# A nanobody against a Bacillota adhesin

The target is an adhesin from Bacillota: MKITNEAKPQIEQVLNDKNAQGLMMEVHESCCGKSPVFALVVFDENDNPELVNGIKVLIPEQYRDLAEKITIDLIDGELFVTGVEEHECCGHHDHDEGHCCHHNE

The starting nanobody, numbered sequentially along its chain: EVQLVESGGGLVQPGGSLRLSCAASGRVVFIPAMAWYRQAPGKGRELVAGITDDGRTEYADSVKGRFTISRDNAKNTLYLQMNSLRPEDTAVYYCAANPNFGLRPNFRNEDDFQYWGQGTLVTVSS

The two are predicted to dock like this:
């Protein structure tokens, strides 16, 4: 997992503004695939967060392989998670690229 | 992890009022977006209202002017004031939360909400 130098100060500012200690990675599975989610948290004494470019990030071991592929980046003033399944959520099979959840063949 | 617990449901006559609450707990200290959804018997789950941490709101057309969503950010508690209740408002009401920082949810897309409560039943009947 990577956090770009551009993203770092914005993450630090949000952590400070919300009195959070770091990020916790979760994975939301939908018909569009796996979507990593990062929440602002306070860690308990049993948590073992790792440092990613100076930011504390709790990554559950079940998500380790996905986490190794992703980057948190700042693009046009907004934070993005990149490097994993950049599909739009499915709507219609025949008309749009990126439809993934309704068409299993 | 976020745990959501709804309360305030019950039986009410048409024209009555109820106030729903949803208490969020867990290690997540900031929830950018929360919403109320409802599911009537035999129907799909639909948006009732959504609210961001900075106070932007969206309502389903069927509840505009009758329902008011609000939140207490310090307590991570979501509220729904329901006035002028109708029999078609009968449903299980669910609290939903998106803890993902830096992203704007589409309130009408339930897949944008990662955490859900167990629901509270509202019955509007004579």

All structures and binding outcomes here are predictions from computer models of the complex, not measurements.

## CDR1 and CDR3

Round 1. What verdict would you give V to N at position 28, in the binder's CDR1?

Prediction: Favourable; modelled binding goes up. V28 rests against target A39, whereas N28 lies against target V42 and forms a backbone hydrogen bond with it. Binder F30 gains a backbone bond to target L40, while binder R27 lets go of target V41, V42 and D44. The benefit may come from this rearranged backbone pairing. N28 is carried forward in the running best.

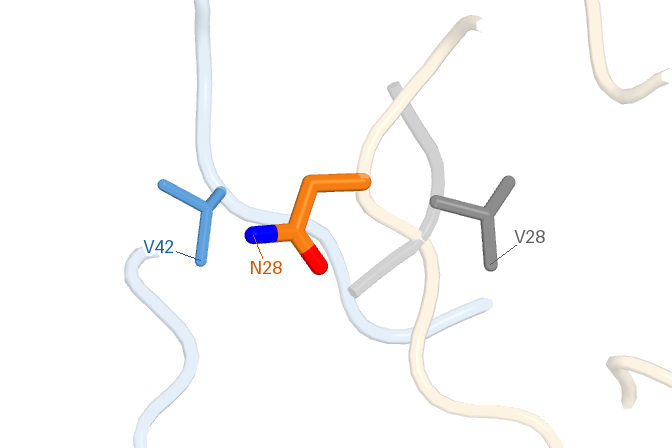
V to N at position 28 beside target V42, with the old side chain gray, the new one orange and the target blue. Each close-up shows one of several predicted models, with close polar atoms joined by dashes; a bond that most other predictions lack is treated as absent in the text.

Round 2. How does N to P at position 109, in CDR3, affect recognition of the target?

Prediction: Recognition looks essentially the same. Neither residue makes lasting contact with the target, and the loop appears to tolerate proline's restricted backbone. The running best stays.

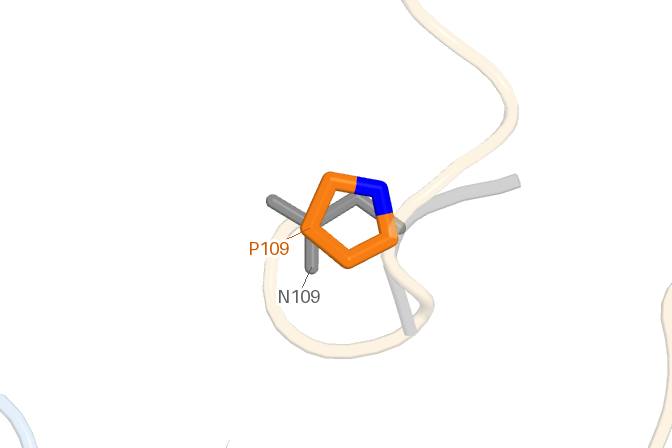
N to P at position 109, with no target residue near enough to draw.

Round 3. Is F to S at position 101, in CDR3, a neutral change for binding?

Prediction: No, it is expected to be highly detrimental. F101 sits against target V14 and L40 and pairs its backbone with target F38. With serine, the binder cannot be placed reliably, probably because a small polar group cannot cover this hydrophobic surface. F101 stays.

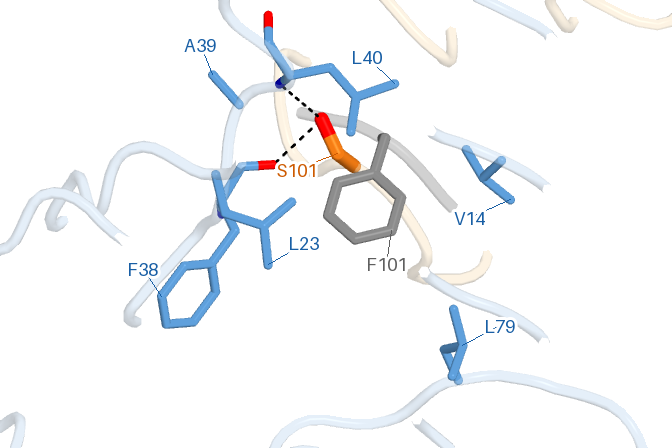
F to S at position 101 among target V14, L23, F38, L40 and L79.

Round 4. Does R to Y at position 27, in CDR1, bring stronger predicted binding than the running best?

Prediction: No, computed binding weakens sharply. R27 leans on target M24 and forms a salt bridge with target D47. The tyrosine variant has no dependable binding mode, which suggests that an uncharged ring cannot replace arginine's reach and charge. R27 is kept.

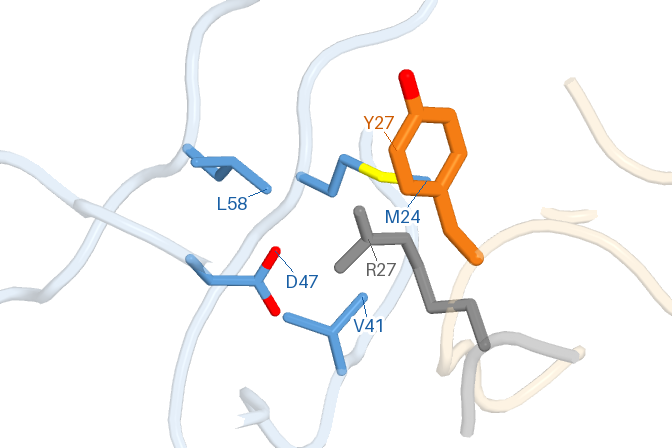
R to Y at position 27 near target M24, V41, D47 and L58.

Round 5. Does F to Y at position 30, in CDR1, compromise recognition?

Prediction: No, modelled recognition is about the same. Y30 keeps phenylalanine's packing against target K18 and L40 and its backbone bond to L40. It adds a hydrogen bond to K18, which may only repay the cost of displacing water. The running best retains F30.

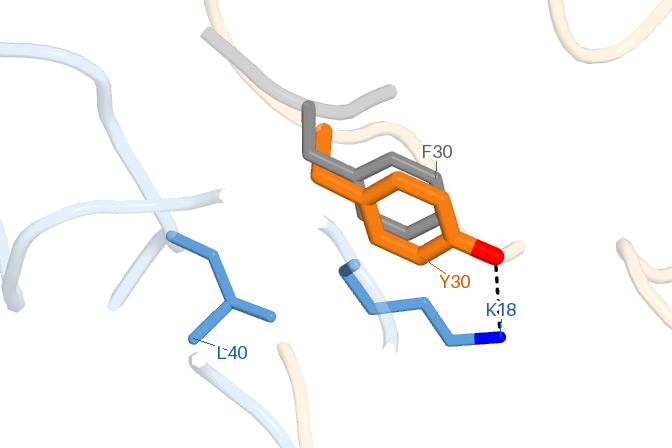
F to Y at position 30 beside target K18 and L40.

## CDR2 and the other binding loops

Round 6. What is your verdict on D to Y at position 53, in CDR2?

Prediction: Very unfavourable; expected binding falls steeply. D53 forms a salt bridge with target K18, and the tyrosine variant finds no convincing position on the target. Lost charge pairing is a likely cause, though added bulk may contribute. D53 remains.

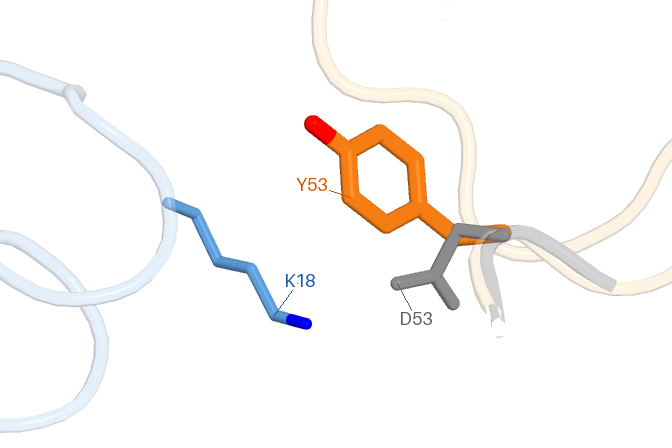
D to Y at position 53 beside target K18.

Round 7. What happens to recognition with V to L at position 29, in CDR1, plus Y to D at position 115, in CDR3?

Prediction: Modelled recognition suffers badly. V29 touches target V41, and Y115 hydrogen-bonds to target E26; after the mutations, the complex is too uncertain to read. Leucine might crowd CDR1 and aspartate might repel E26, but their effects cannot be separated. Neither is kept.

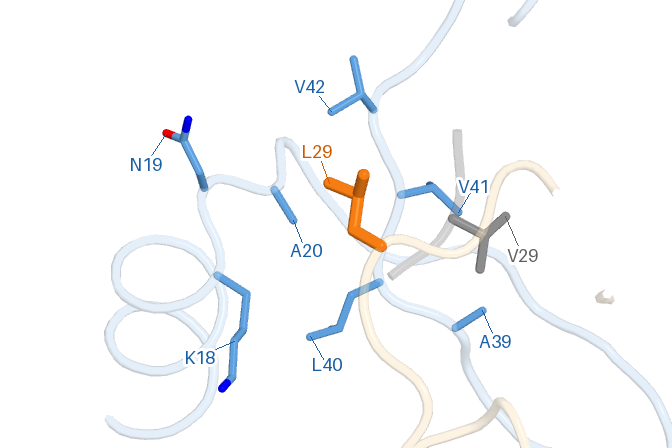
V to L at position 29 near target A20, L40, V41 and V42.

Round 8. Is R to A at position 27, together with F to M at position 101, neutral for binding?

Prediction: No, the pair is computed to be severely detrimental, and no trustworthy pose emerges. Alanine cannot reproduce arginine's salt bridge to target D47. Methionine is hydrophobic but lacks the flat ring that meets target V14 and L40. Either loss could be responsible, and both mutations are dropped.

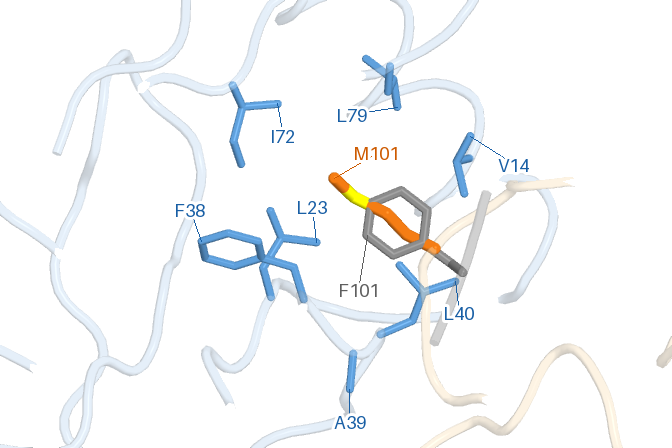
F to M at position 101 among target V14, L23, F38 and L40.

## Along the target strand from V37 to V41

Round 9. Does P to V at position 99, in CDR3, give stronger predicted binding than the running best?

Prediction: Yes, stronger binding results in the model. P99 only grazes target E26, F38 and A39, while V99 settles against A39. Binder Q114 now meets target H28 and V37, and binder R27 regains its bridge to target D44, although binder D111 loses its bond to H28. A branched hydrophobic side chain plausibly fits the strand better than proline's ring. V99 joins the running best.

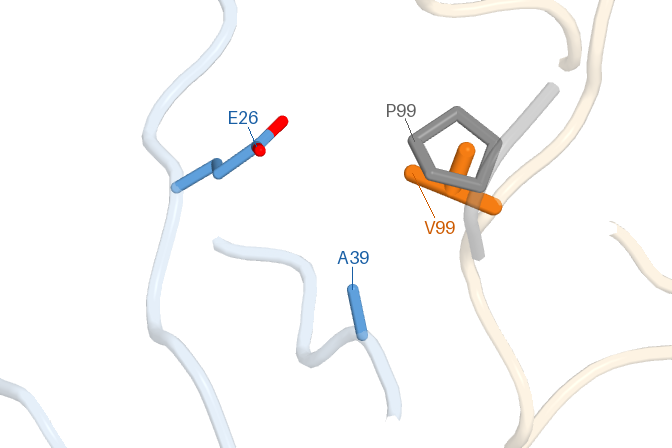
P to V at position 99 beside target E26 and A39.

Round 10. Does N to Y at position 28, with N to D at position 100 in CDR3, compromise recognition?

Prediction: Yes, computed recognition is compromised. Y28 reaches target M24, E26, A39 and V41 and hydrogen-bonds to E26, but gives up asparagine's backbone bond to target V42. The bond from binder F30 to target L40 also goes. D100 touches target V37 as N100 does. Disturbed backbone pairing or the added negative charge may outweigh the new contacts, and the running best stands.

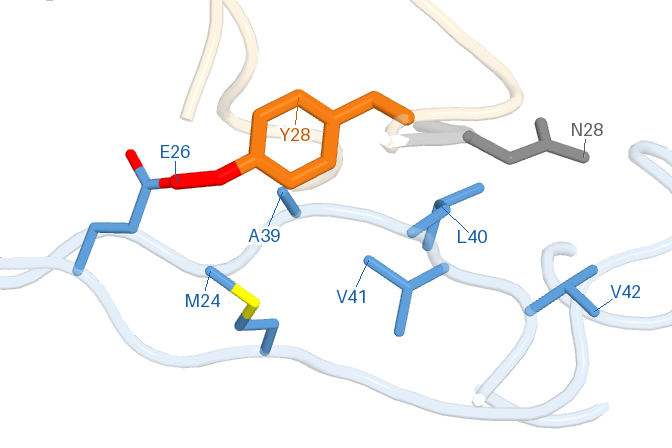
N to Y at position 28 near target M24, E26, A39, V41 and V42.

Round 11. How would you judge F to N at position 30 combined with Q to D at position 114, in CDR3?

Prediction: Strongly unfavourable; modelled binding drops a long way. N30 still touches target K18 but loses both the packing and the backbone bond with target L40, which binder V29 takes up. D114 keeps glutamine's contact with target V37 but not with target H28, and binder N28 parts from target V42. The blame cannot be assigned to one mutation, and neither is adopted.

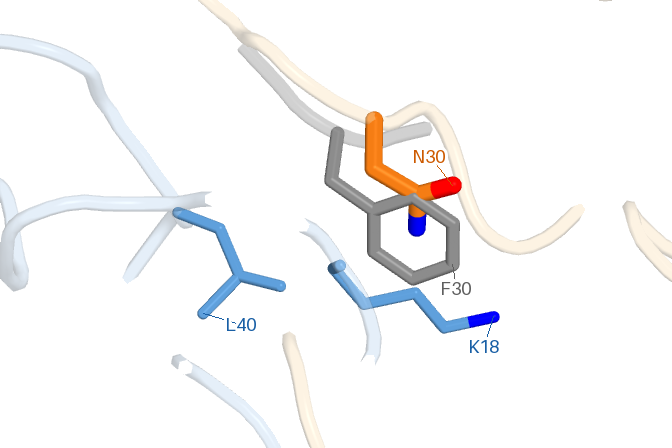
F to N at position 30 beside target K18 and L40.

Round 12. What effect does F to S at position 30, alone, have on recognition?

Prediction: Recognition looks much the same in the model. The binder's serine loses the ring's contact with target K18 but still touches target L40 and keeps the backbone bond to it. This suggests that the backbone matters more here than an aromatic side chain. The running best is unchanged.

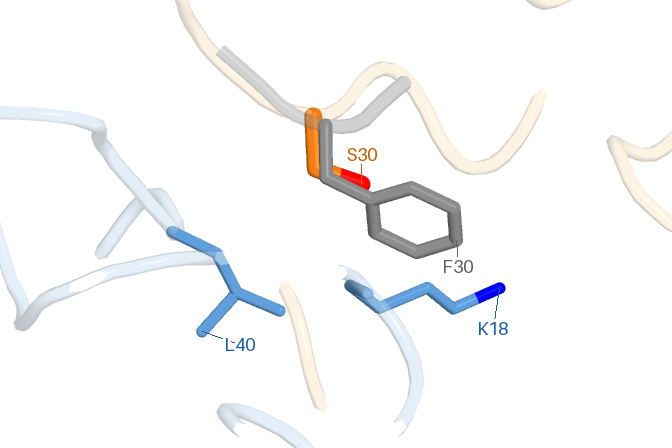
F to S at position 30 beside target K18 and L40.

Round 13. Is F to D at position 101 neutral as far as binding goes?

Prediction: No, it is predicted to be very damaging. In the running best, F101 nestles among target L23, F38, L40 and L79. D101 touches only L40, the backbone bond to F38 disappears, and the binder shifts. As with serine, a small polar group seems unsuited to this site, and burying a charge is costly. F101 stays.

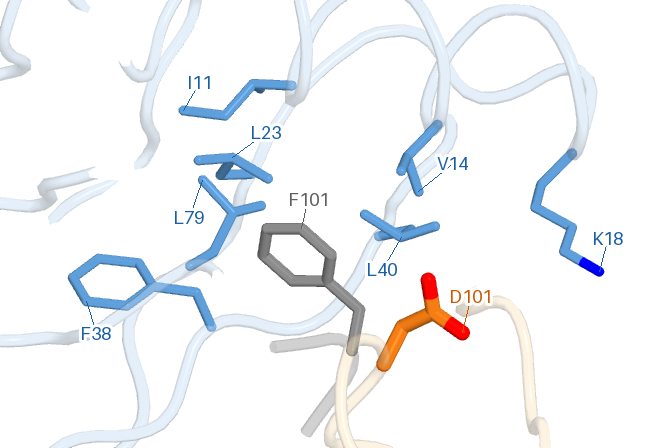
F to D at position 101 among target L23, F38, L40 and L79.

Round 14. Does N to Y at position 100 strengthen predicted binding over the running best?

Prediction: No, computed binding weakens. N100 touches just target V37; Y100 adds target E26 and H28, with a hydrogen bond to E26. However, the binder moves, and its F101 trades target L23 and F38 for V14. The larger residue apparently gains contacts at its neighbour's expense, and N100 is retained.

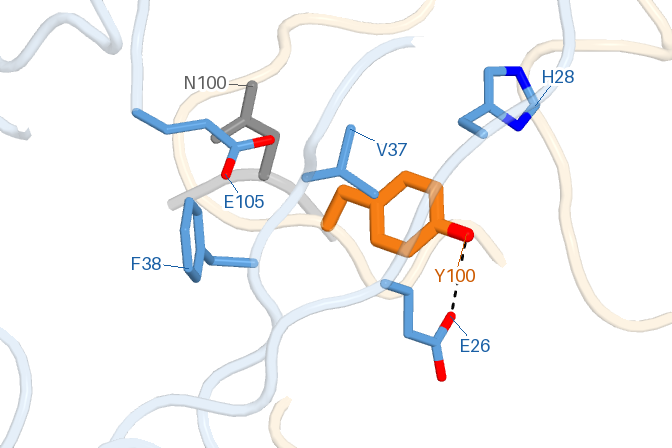
N to Y at position 100 near target E26, H28, V37 and F38.

## Around target K18, F38 and E26

Round 15. Does D to R at position 53 compromise recognition?

Prediction: Yes, modelled recognition is severely compromised. Arginine puts a positive charge where aspartate pairs with target K18, and no reliable complex results. Together with the tyrosine variant, this points to a preference for an acidic residue here. D53 is kept.

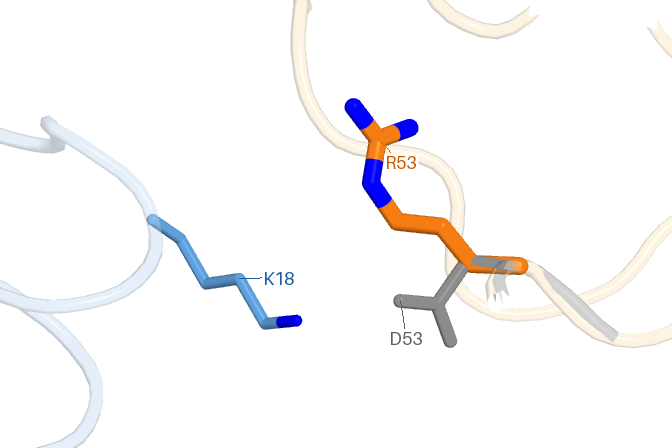
D to R at position 53 beside target K18.

Round 16. What verdict would you give V to I at position 99 with G to L at position 102, both in CDR3?

Prediction: Favourable; expected binding goes up. I99 keeps valine's contact with target A39 and extends to target V37. G102 merely brushes target L79, whereas L102 lies against both F38 and L79. Binder F101 exchanges L79 for A39. Fuller hydrophobic coverage is a reasonable explanation, though neither mutation can take the credit alone. Both enter the running best.

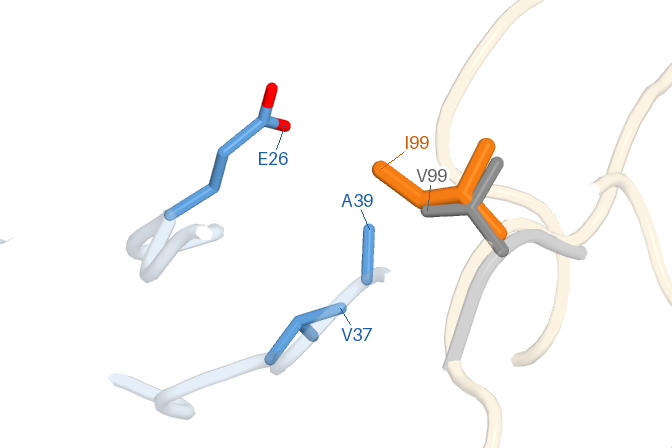
V to I at position 99 near target E26, V37 and A39.

Round 17. How does recognition respond to F to M at position 30 plus Y to R at position 115?

Prediction: Computed recognition is essentially unchanged. M30 preserves the packing against target K18 and L40 and the backbone bond to L40. R115 replaces tyrosine's hydrogen bond and packing at target E26 with a salt bridge. Each may be an adequate substitute, although opposing effects could also cancel. Neither is carried forward.

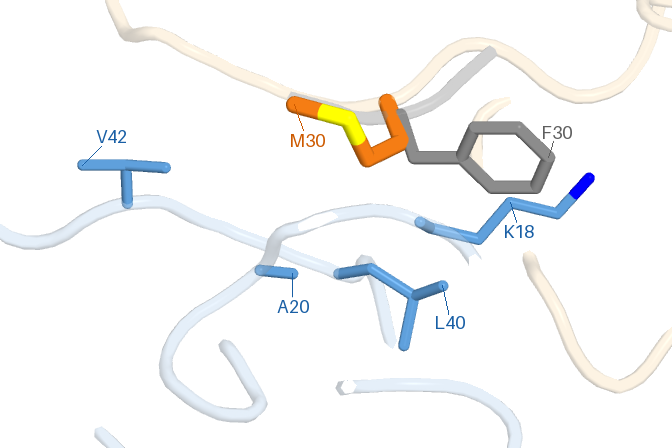
F to M at position 30 near target K18, A20, L40 and V42.

## The whole interface

The best design in the series comes from round 16. It differs from the start by N28, I99 and L102, and is predicted to bind far better.

Its sequence: EVQLVESGGGLVQPGGSLRLSCAASGRNVFIPAMAWYRQAPGKGRELVAGITDDGRTEYADSVKGRFTISRDNAKNTLYLQMNSLRPEDTAVYYCAANINFLLRPNFRNEDDFQYWGQGTLVTVSS

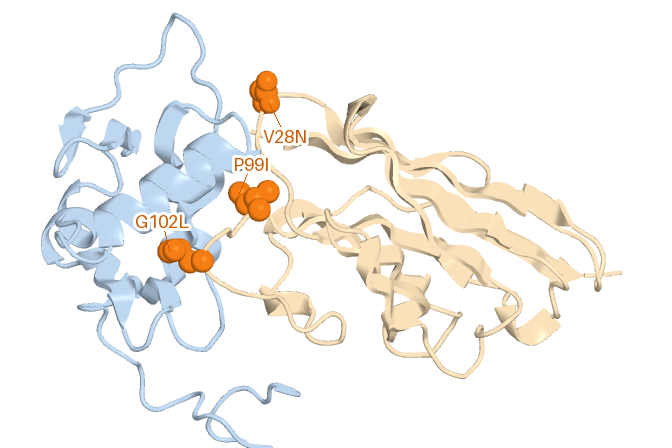
The final complex, with the target pale blue, the binder pale orange and side chains that differ from the start as orange spheres.

The predictions favour a hydrophobic CDR3 core: a branched side chain at binder position 99 over target V37 and A39, and phenylalanine at 101 against target L23, F38 and L40. Leucine at 102, tested only alongside I99, extends this patch to target L79. In CDR1 they favour backbone pairing, from binder N28 to target V42 and from binder position 30 to target L40. Position 30 accepts several side chains where that bond survives.

Around this core, the models prefer complementary charges, with binder R27 near target D47 and binder D53 opposite target K18. The further bridge from R27 to target D44 comes and goes without tracking the outcome. Evidence from paired mutations tentatively supports keeping binder Q114 and giving target E26 a hydrogen-bond donor or positive charge at binder position 115.

The predictions argue against small polar residues at binder position 101, against removing the charge at 27 or 53, and against bulk at 100 that adds contacts while unseating F101.